User: The binder is an 82-residue minibinder, and the target is an XRE family transcriptional regulator, possibly one domain of it.
Target sequence: MSSVRTNTMVLKNRVREFTENKGITIYKFAKDVGISFNTGYRLSNDPTHLPSITVLEAICDYYKVDPNEIIYRID
Starting binder sequence: SSSSSLESLKEKIKARLEEVRKKIKYVGNPKAAEEFMEDAKEFEEALEEEDEQFLKAALEFLKELLKDIEKEIEKEKKKKKD

Co-folded model of the target and the binder:
């Protein structure tokens, strides 16, 4: 194995932090954004689960935030 | 025996789902009732292959759903009084 840096950037979601900072439950988050319980649960409990573009747009539109509030890069 | 906690959670979820179905009958706004029914349907499927953490989250979600159904029923009673 070479030591070539696999500079594959990993995107993760920060929905748990986002909802905790706003003091809202996953239920309220899911209902407000218009996503299923399963999707809301996965976003909150699995940072490696990325929202679809449609879901990301719905989150950002509802809360009036940039995508960087919801997903972030880890090197 | 190690699955008794999961069985207990599933029984609680089933009980909450039954309560949801009964309470939805008192929701007069048909659009609201339809949305509550769709929410409830998701949890019927969730009982099949869930771990304890997921089932606990589902139970909490159902408790919140029940609160919203009751709020809608109370809201409709207030409008009728006016």
């Amino acid at each position: 194995m070479s030591s070539v840096r696999t500079n594959t950037m990993v995107l993760k979601n920060r929905v748990r932090e986002f909802t905790e900072n706003k003091g809202i439950t996953i239920y309220k988050f899911a209902k407000d954004v218009g996503i299923s319980f399963n999707t809301g649960y996965r976003l909150s409990n699995d940072p490696t689960h990325l929202p679809s573009i449609t879901v990301l747009e719905a989150i950002c539109d509802y809360y009036k935030v940039d995508p960087n509030e919801i997903i972030y890069r880890i090197d | 025996s190690s699955s008794s906690s999961l069985e207990s959670l599933k029984e609680k979820i089933k009980a909450r789902l039954e309560e949801v179905r009964k309470k939805i009958k008192y929701v007069g706004n048909p659009k609201a009732a339809e949305e509550f029914m769709e929410d409830a349907k998701e949890f019927e499927e969730a009982l099949e292959e869930e771990d304890e953490q997921f089932l606990k989250a589902a139970l909490e979600f159902l408790k919140e759903l029940l609160k919203d159904i009751e709020k809608e029923i109370e809201k409709e009673k207030k409008k009728k009084k006016d």
Where does the binder sit, and how is it held there?

Model: The site is mostly helical: the target's I26, Y27, A30, K31, F37, N38, Y41 and N45, plus T25 and S36 in loops. Two binder helices cover it. On helix 2, F43 packs against F37, E42 hydrogen-bonds to the backbone of F37 and N38, and D39 forms a salt bridge with K31. On helix 3, F54, A57, A58 and F61 line F37, with Y41 or Y27 beside it. Q53 hydrogen-bonds to N45, E64 to T25 and D68 to Y27, while L65 packs on Y27. All of this, like every outcome below, is a structure prediction model's opinion of the interface and not a laboratory measurement.

User: The first trial makes Q53N/L65Y/D68G, all on helix 3. Is this variant expected to keep, gain or lose binding?

Model: Likely to lose binding, so the starting design stays the incumbent. N53 no longer hydrogen-bonds to the target's N45 and merely comes near Y41. Y65 still packs on the target's Y27, but G68 has no side chain to replace D68's hydrogen bond there. D39's contacts with K31 disappear too. The lost polar contacts may explain the drop, though the three mutations can't be separated.

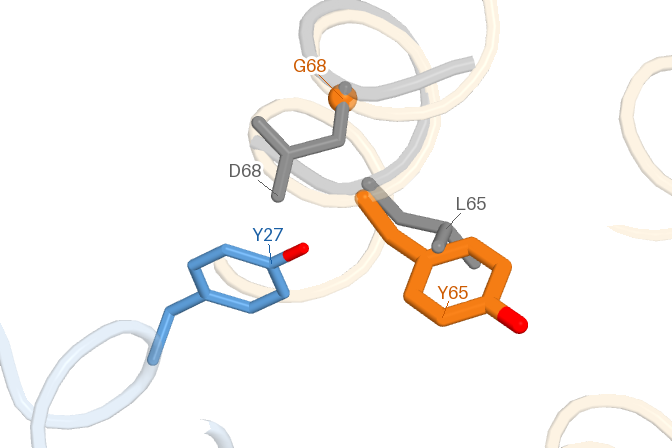
Close-up of L65Y and D68G beside the target's Y27, with old side chains gray, new ones orange and the target blue. The close-ups each come from a single predicted structure, whose polar contacts are dashed; a bond that most other predictions lack is treated as absent in the text.

User: Next is D51I/E64A. D51 is in the loop before helix 3, near the target's Y41, and E64 contacts T25 and Y27. If these were the only differences from the incumbent, would predicted binding remain the same?

Model: No, it would decrease, and by a lot; the incumbent stands. The model no longer places the binder with confidence. E64 had hydrogen-bonded to T25 and packed on T25 and Y27, and alanine is too short and nonpolar to do the same. That loss probably contributes, but D51I may too.

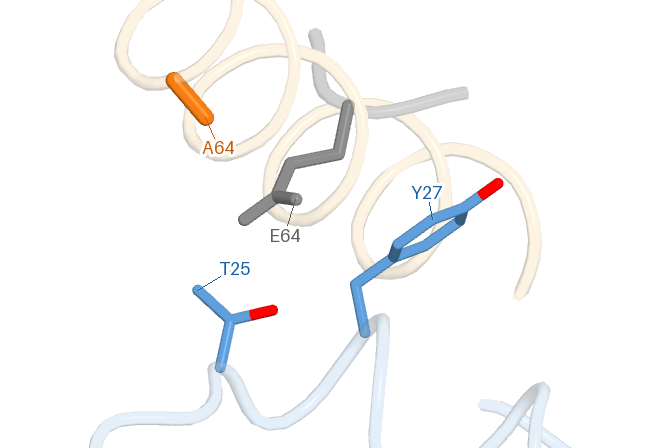
Close-up of E64A laid onto the earlier design's pose, near the target's T25 and Y27.

User: What would you expect if R21K/D39A/K79G were applied? R21 and K79 lie away from the target, while D39 pairs with K31.

Model: Expect much stronger binding, probably. This variant becomes the incumbent, carrying all three mutations. The contacts don't explain the gain: A39 gives up the salt bridge with the target's K31, and positions 21 and 79 touch nothing before or after. What it does suggest is that D39's salt bridge is dispensable here.

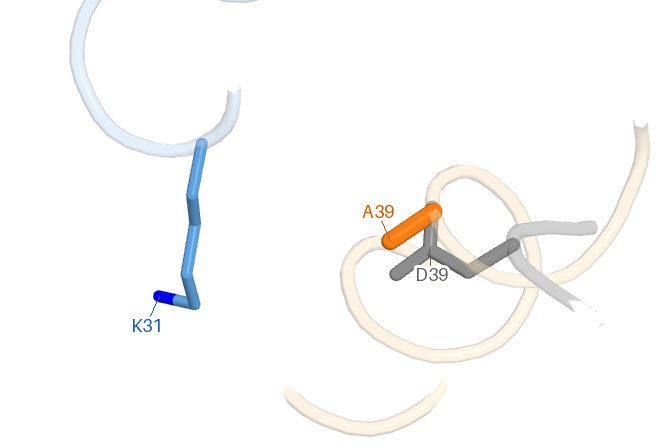
Close-up of D39A near the target's K31.

User: Where would S2E/S8E/N29S stand relative to the new incumbent? All three sites are off the interface.

Model: Level with it, by prediction, so the incumbent is unchanged. None of these residues has a steady target contact in either version. Adding two acids near the start of the chain and trimming N29 to serine leaves the modelled interface with little reason to change.

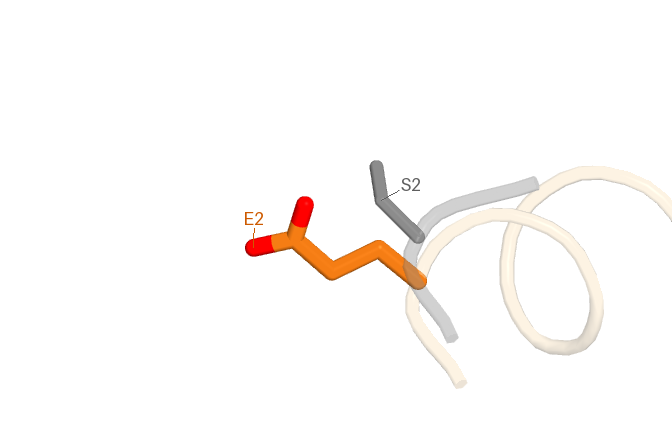
Close-up of S2E, with no target residue close enough to be drawn.

User: Categorise E18K/Q53N: affinity-enhancing, affinity-reducing or affinity-neutral? E18 is on helix 1, clear of the target.

Model: Affinity-reducing, by prediction, and the incumbent stays. K18 makes no target contact, as E18 made none. At position 53, the hydrogen bond to the target's N45 goes again, leaving N53 just within reach of Y41. Asparagine's shorter side chain is a plausible reason, although E18K's share is unknown.

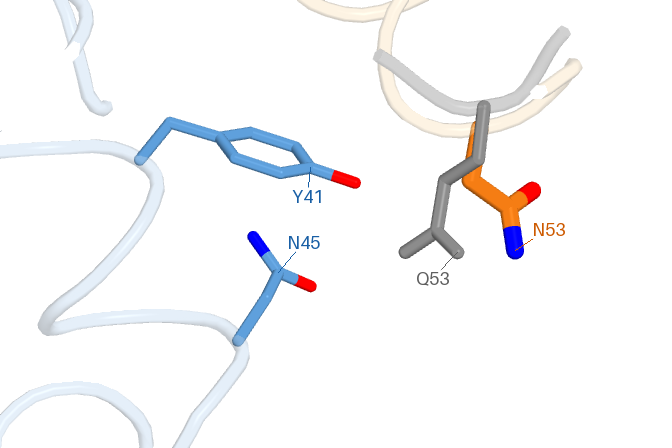
Close-up of Q53N near the target's Y41 and N45.

User: Now F36W/F43G/F61K. The binder's F36 sits at the edge, near Y27; F43 packs on F37; F61 now packs on I26, Y27 and F37. Keep, gain or lose?

Model: Likely to lose binding, heavily, so the incumbent holds. No confident placement survives. Glycine removes one aromatic ring from the target's F37, and lysine puts a charge where another ring packed. Losing that greasy surface is the likeliest cause, with F36W's part unresolved.

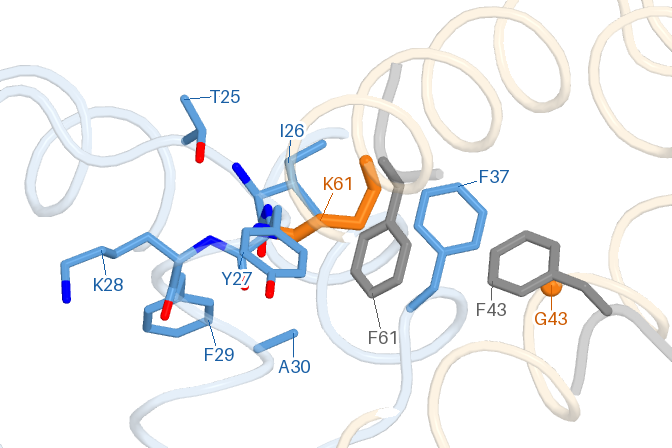
Close-up of F43G and F61K laid onto the earlier design's pose, around the target's I26, Y27 and F37.

User: If V20I/I69V were the only difference, would predicted binding remain the same? One is on helix 1, the other on helix 3, and neither touches the target.

Model: Yes, it would remain about the same, and the incumbent is kept. Both mutations swap one branched, greasy side chain for another of similar size, and neither position gains a target contact.

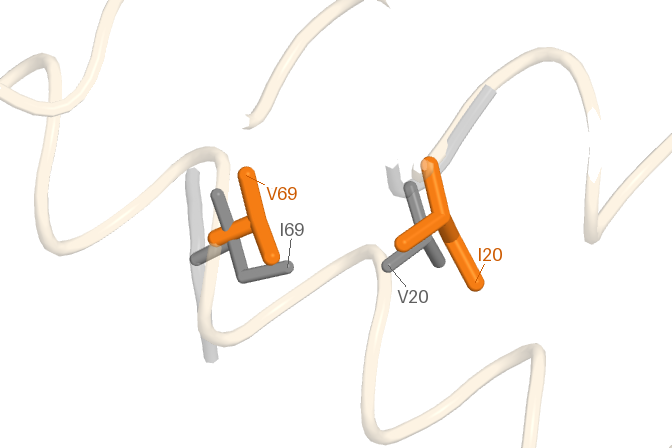
Close-up of V20I and I69V, with no target residue close enough to be drawn.

User: What would you expect from F43Q/F61N, which changes two of the phenylalanines facing the target's F37?

Model: Expect much weaker binding, likely; the incumbent stays. The model loses its confident pose once more. Glutamine and asparagine are polar and lack an aromatic ring, so they probably suit the target's I26, Y27 and F37 poorly. The pair doesn't show which loss costs more.

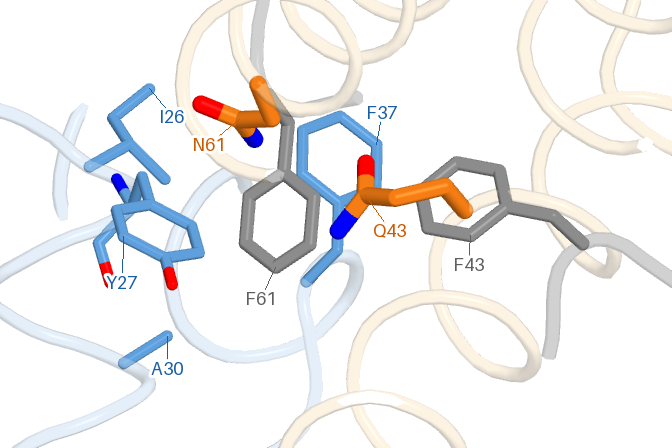
Close-up of F43Q and F61N laid onto the earlier design's pose, near the target's I26, Y27 and F37.

User: Where does D51V/F54E stand? F54 packs on the target's F37 and Y41.

Model: Far behind the incumbent, by prediction, so it is dropped. The binding pose is no longer confident. F54E trades an aromatic ring for a negative charge against two aromatic target residues, which is the likelier problem, though D51V came with it.

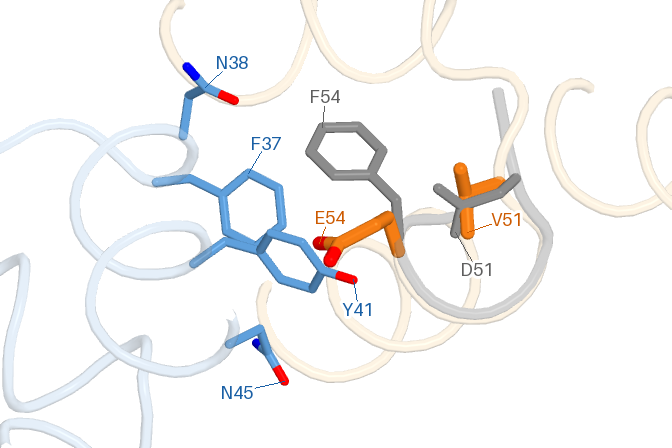
Close-up of D51V and F54E laid onto the earlier design's pose, near the target's F37, Y41 and N45.

User: Categorise D51P/Q53N/A58T. A58 packs on the target's F37.

Model: Affinity-neutral, by prediction, and the incumbent remains. This time N53 hydrogen-bonds to the target's Y41 and packs on it. T58 loses A58's contact with F37, and A57 loses its own, but A39 now packs on F37 and F61 reaches Y41. The new contacts may offset the lost ones, so Q53N's effect seems to depend on its company.

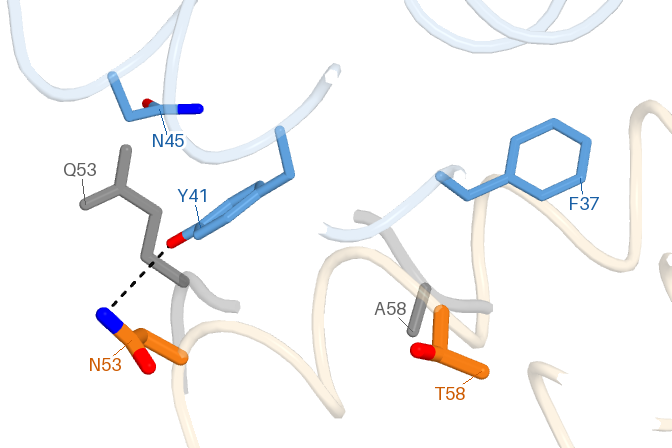
Close-up of Q53N and A58T near the target's F37, Y41 and N45.

User: Is F36N/E64D expected to keep, gain or lose binding?

Model: Likely to lose binding, by a wide margin; the incumbent stands. D64 still packs on the target's Y27 but drops the hydrogen bond and packing at T25. Aspartate keeps the charge on a shorter side chain, so reach may matter. N36 also gives up F36's slight proximity to Y27, so the blame can't be assigned.

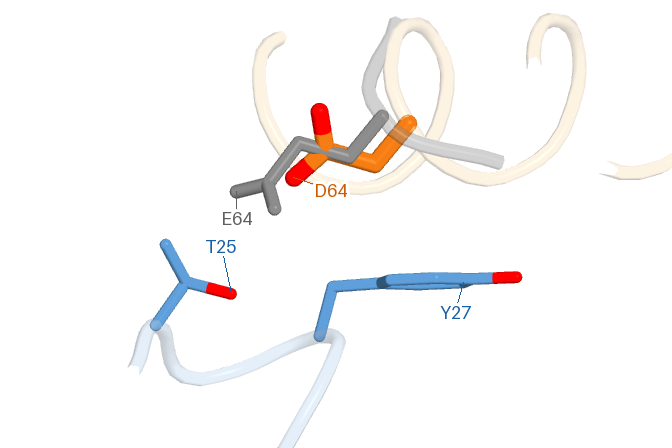
Close-up of E64D near the target's T25 and Y27.

User: If A57M/L65G were the only difference, would predicted binding remain the same? A57 packs on the target's F37 and Y41, L65 on Y27.

Model: No, it would decrease sharply, and the incumbent is retained. No confident pose is left to inspect. Methionine may be too bulky for the space alanine fills, while glycine offers Y27 no side chain; either or both could be responsible.

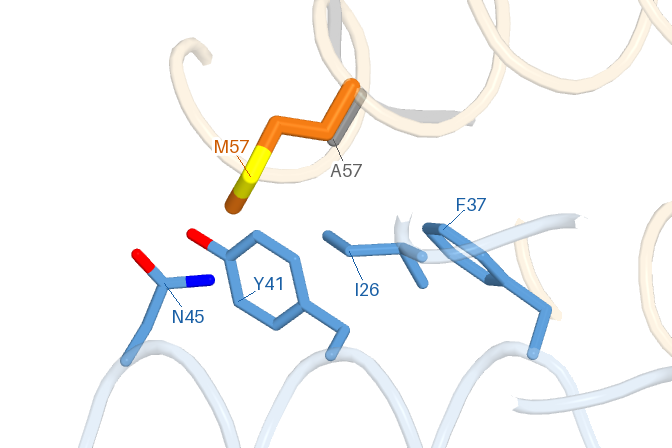
Close-up of A57M laid onto the earlier design's pose, near the target's F37 and Y41.

User: What would you expect from V20I/A46N? A46 is in the loop between helices 2 and 3, and neither residue contacts the target.

Model: Expect stronger binding, probably. This becomes the incumbent, adding both mutations to the three already carried. Neither new side chain touches the target, so the contacts give no reason. V20I looked neutral beside I69V, which hints that A46N matters, but it is never tried alone.

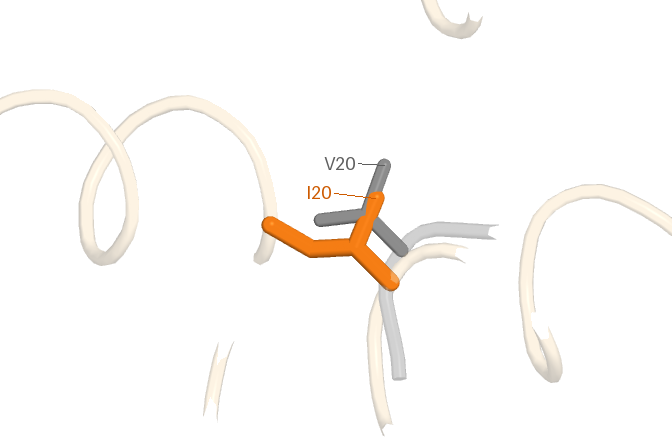
Close-up of V20I, with no target residue close enough to be drawn.

User: Where does E42Q/D51L/A57G stand against this incumbent? E42 hydrogen-bonds to the backbone of the target's F37 and N38.

Model: Far behind it, by prediction, so nothing changes. The confident pose is gone. Glutamine is about glutamate's size but uncharged, and glycine strips away A57's small contact surface. Either could hurt, as could D51L.

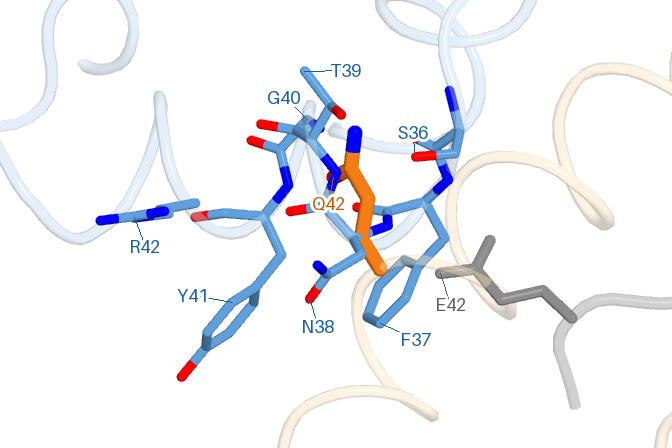
Close-up of E42Q laid onto the earlier design's pose, near the target's F37 and N38.

User: Categorise E42L/E64K, which replaces two acids at the interface.

Model: Strongly affinity-reducing, by prediction; the incumbent stays. Again no confident interface is modelled. Leucine can't make E42's hydrogen bonds, and lysine reverses the charge of E64, which hydrogen-bonds to the target's T25. Both losses probably count, in unknown proportion.

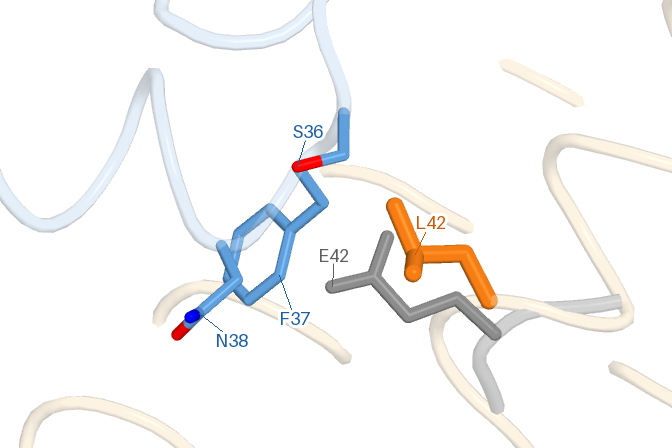
Close-up of E42L laid onto the earlier design's pose, near the target's S36, F37 and N38.

User: And A57H/F61G: keep, gain or lose?

Model: Likely to lose binding, by a large margin, so the incumbent holds. The binder settles in a different pose, where H57 packs on the target's R42 and D46 and G61 only comes near Y41 and N45. Larger histidine and the missing F61 ring could both disturb the original fit.

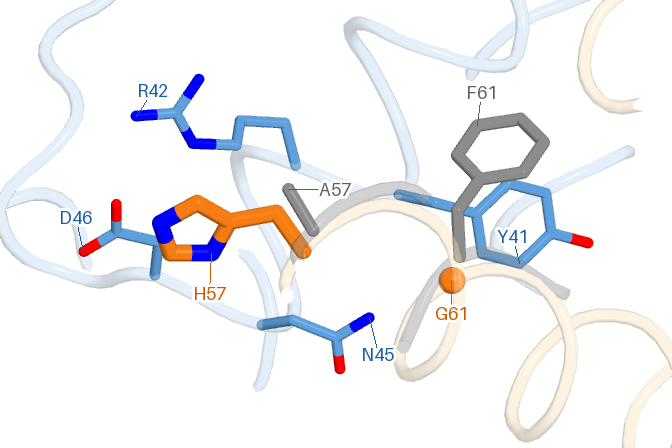
Close-up of A57H and F61G, with the old binder laid onto the new pose, near the target's Y41, R42, N45 and D46.

User: If F61E/L65A were the only difference, would predicted binding remain the same?

Model: No, it would decrease greatly, and the incumbent is unchanged. The model has no confident pose. Glutamate brings charge to the greasy patch F61 covers, and alanine leaves less surface against the target's Y27. The first change looks harsher, but the pair can't settle it.

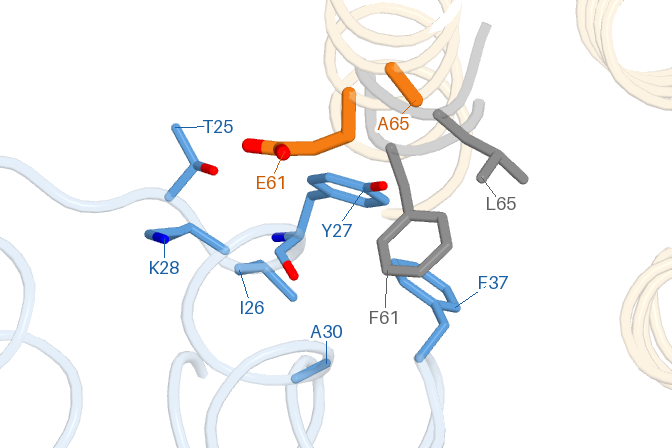
Close-up of F61E and L65A laid onto the earlier design's pose, near the target's I26, Y27 and F37.

User: Which design finishes best?

Model: The V20I/A46N variant, which also carries R21K/D39A/K79G. It is predicted to bind far better than the start. In its model, D68 both hydrogen-bonds to the target's Y27 and forms a salt bridge with K31.
Final binder sequence: SSSSSLESLKEKIKARLEEIKKKIKYVGNPKAAEEFMEAAKEFEENLEEEDEQFLKAALEFLKELLKDIEKEIEKEKKGKKD

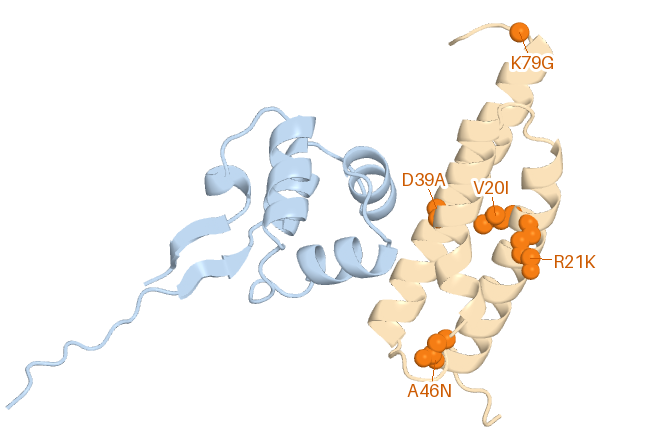
The whole final complex, with the target pale blue, the binder pale orange and the side chains that differ from the start as orange spheres.

User: So what does this target want from a binder?

Model: The predictions favor aromatic side chains at F43, F54 and F61, set against the target's I26, Y27, F37 and Y41; every polar, charged or glycine replacement there falls far behind. They favor alanine at A57, since glycine, methionine and histidine all fare badly, and leucine at L65 over glycine, alanine or tyrosine. Around that greasy core, they favor glutamate at E42 for the backbone of F37 and N38, and at E64 for T25, where neither a shorter acid nor a lysine serves. D68 is worth keeping for Y27 and K31, on thinner evidence. Q53 is the safer choice near N45, though asparagine breaks even in one combination. D39 can go. Nearly all these mutations came in groups, so each lesson is a leaning, not a proof. The gains came with mutations mostly away from the target, for reasons the contacts don't reveal. Above all, avoid putting charge or polarity into the aromatic patch, or bulk at A57.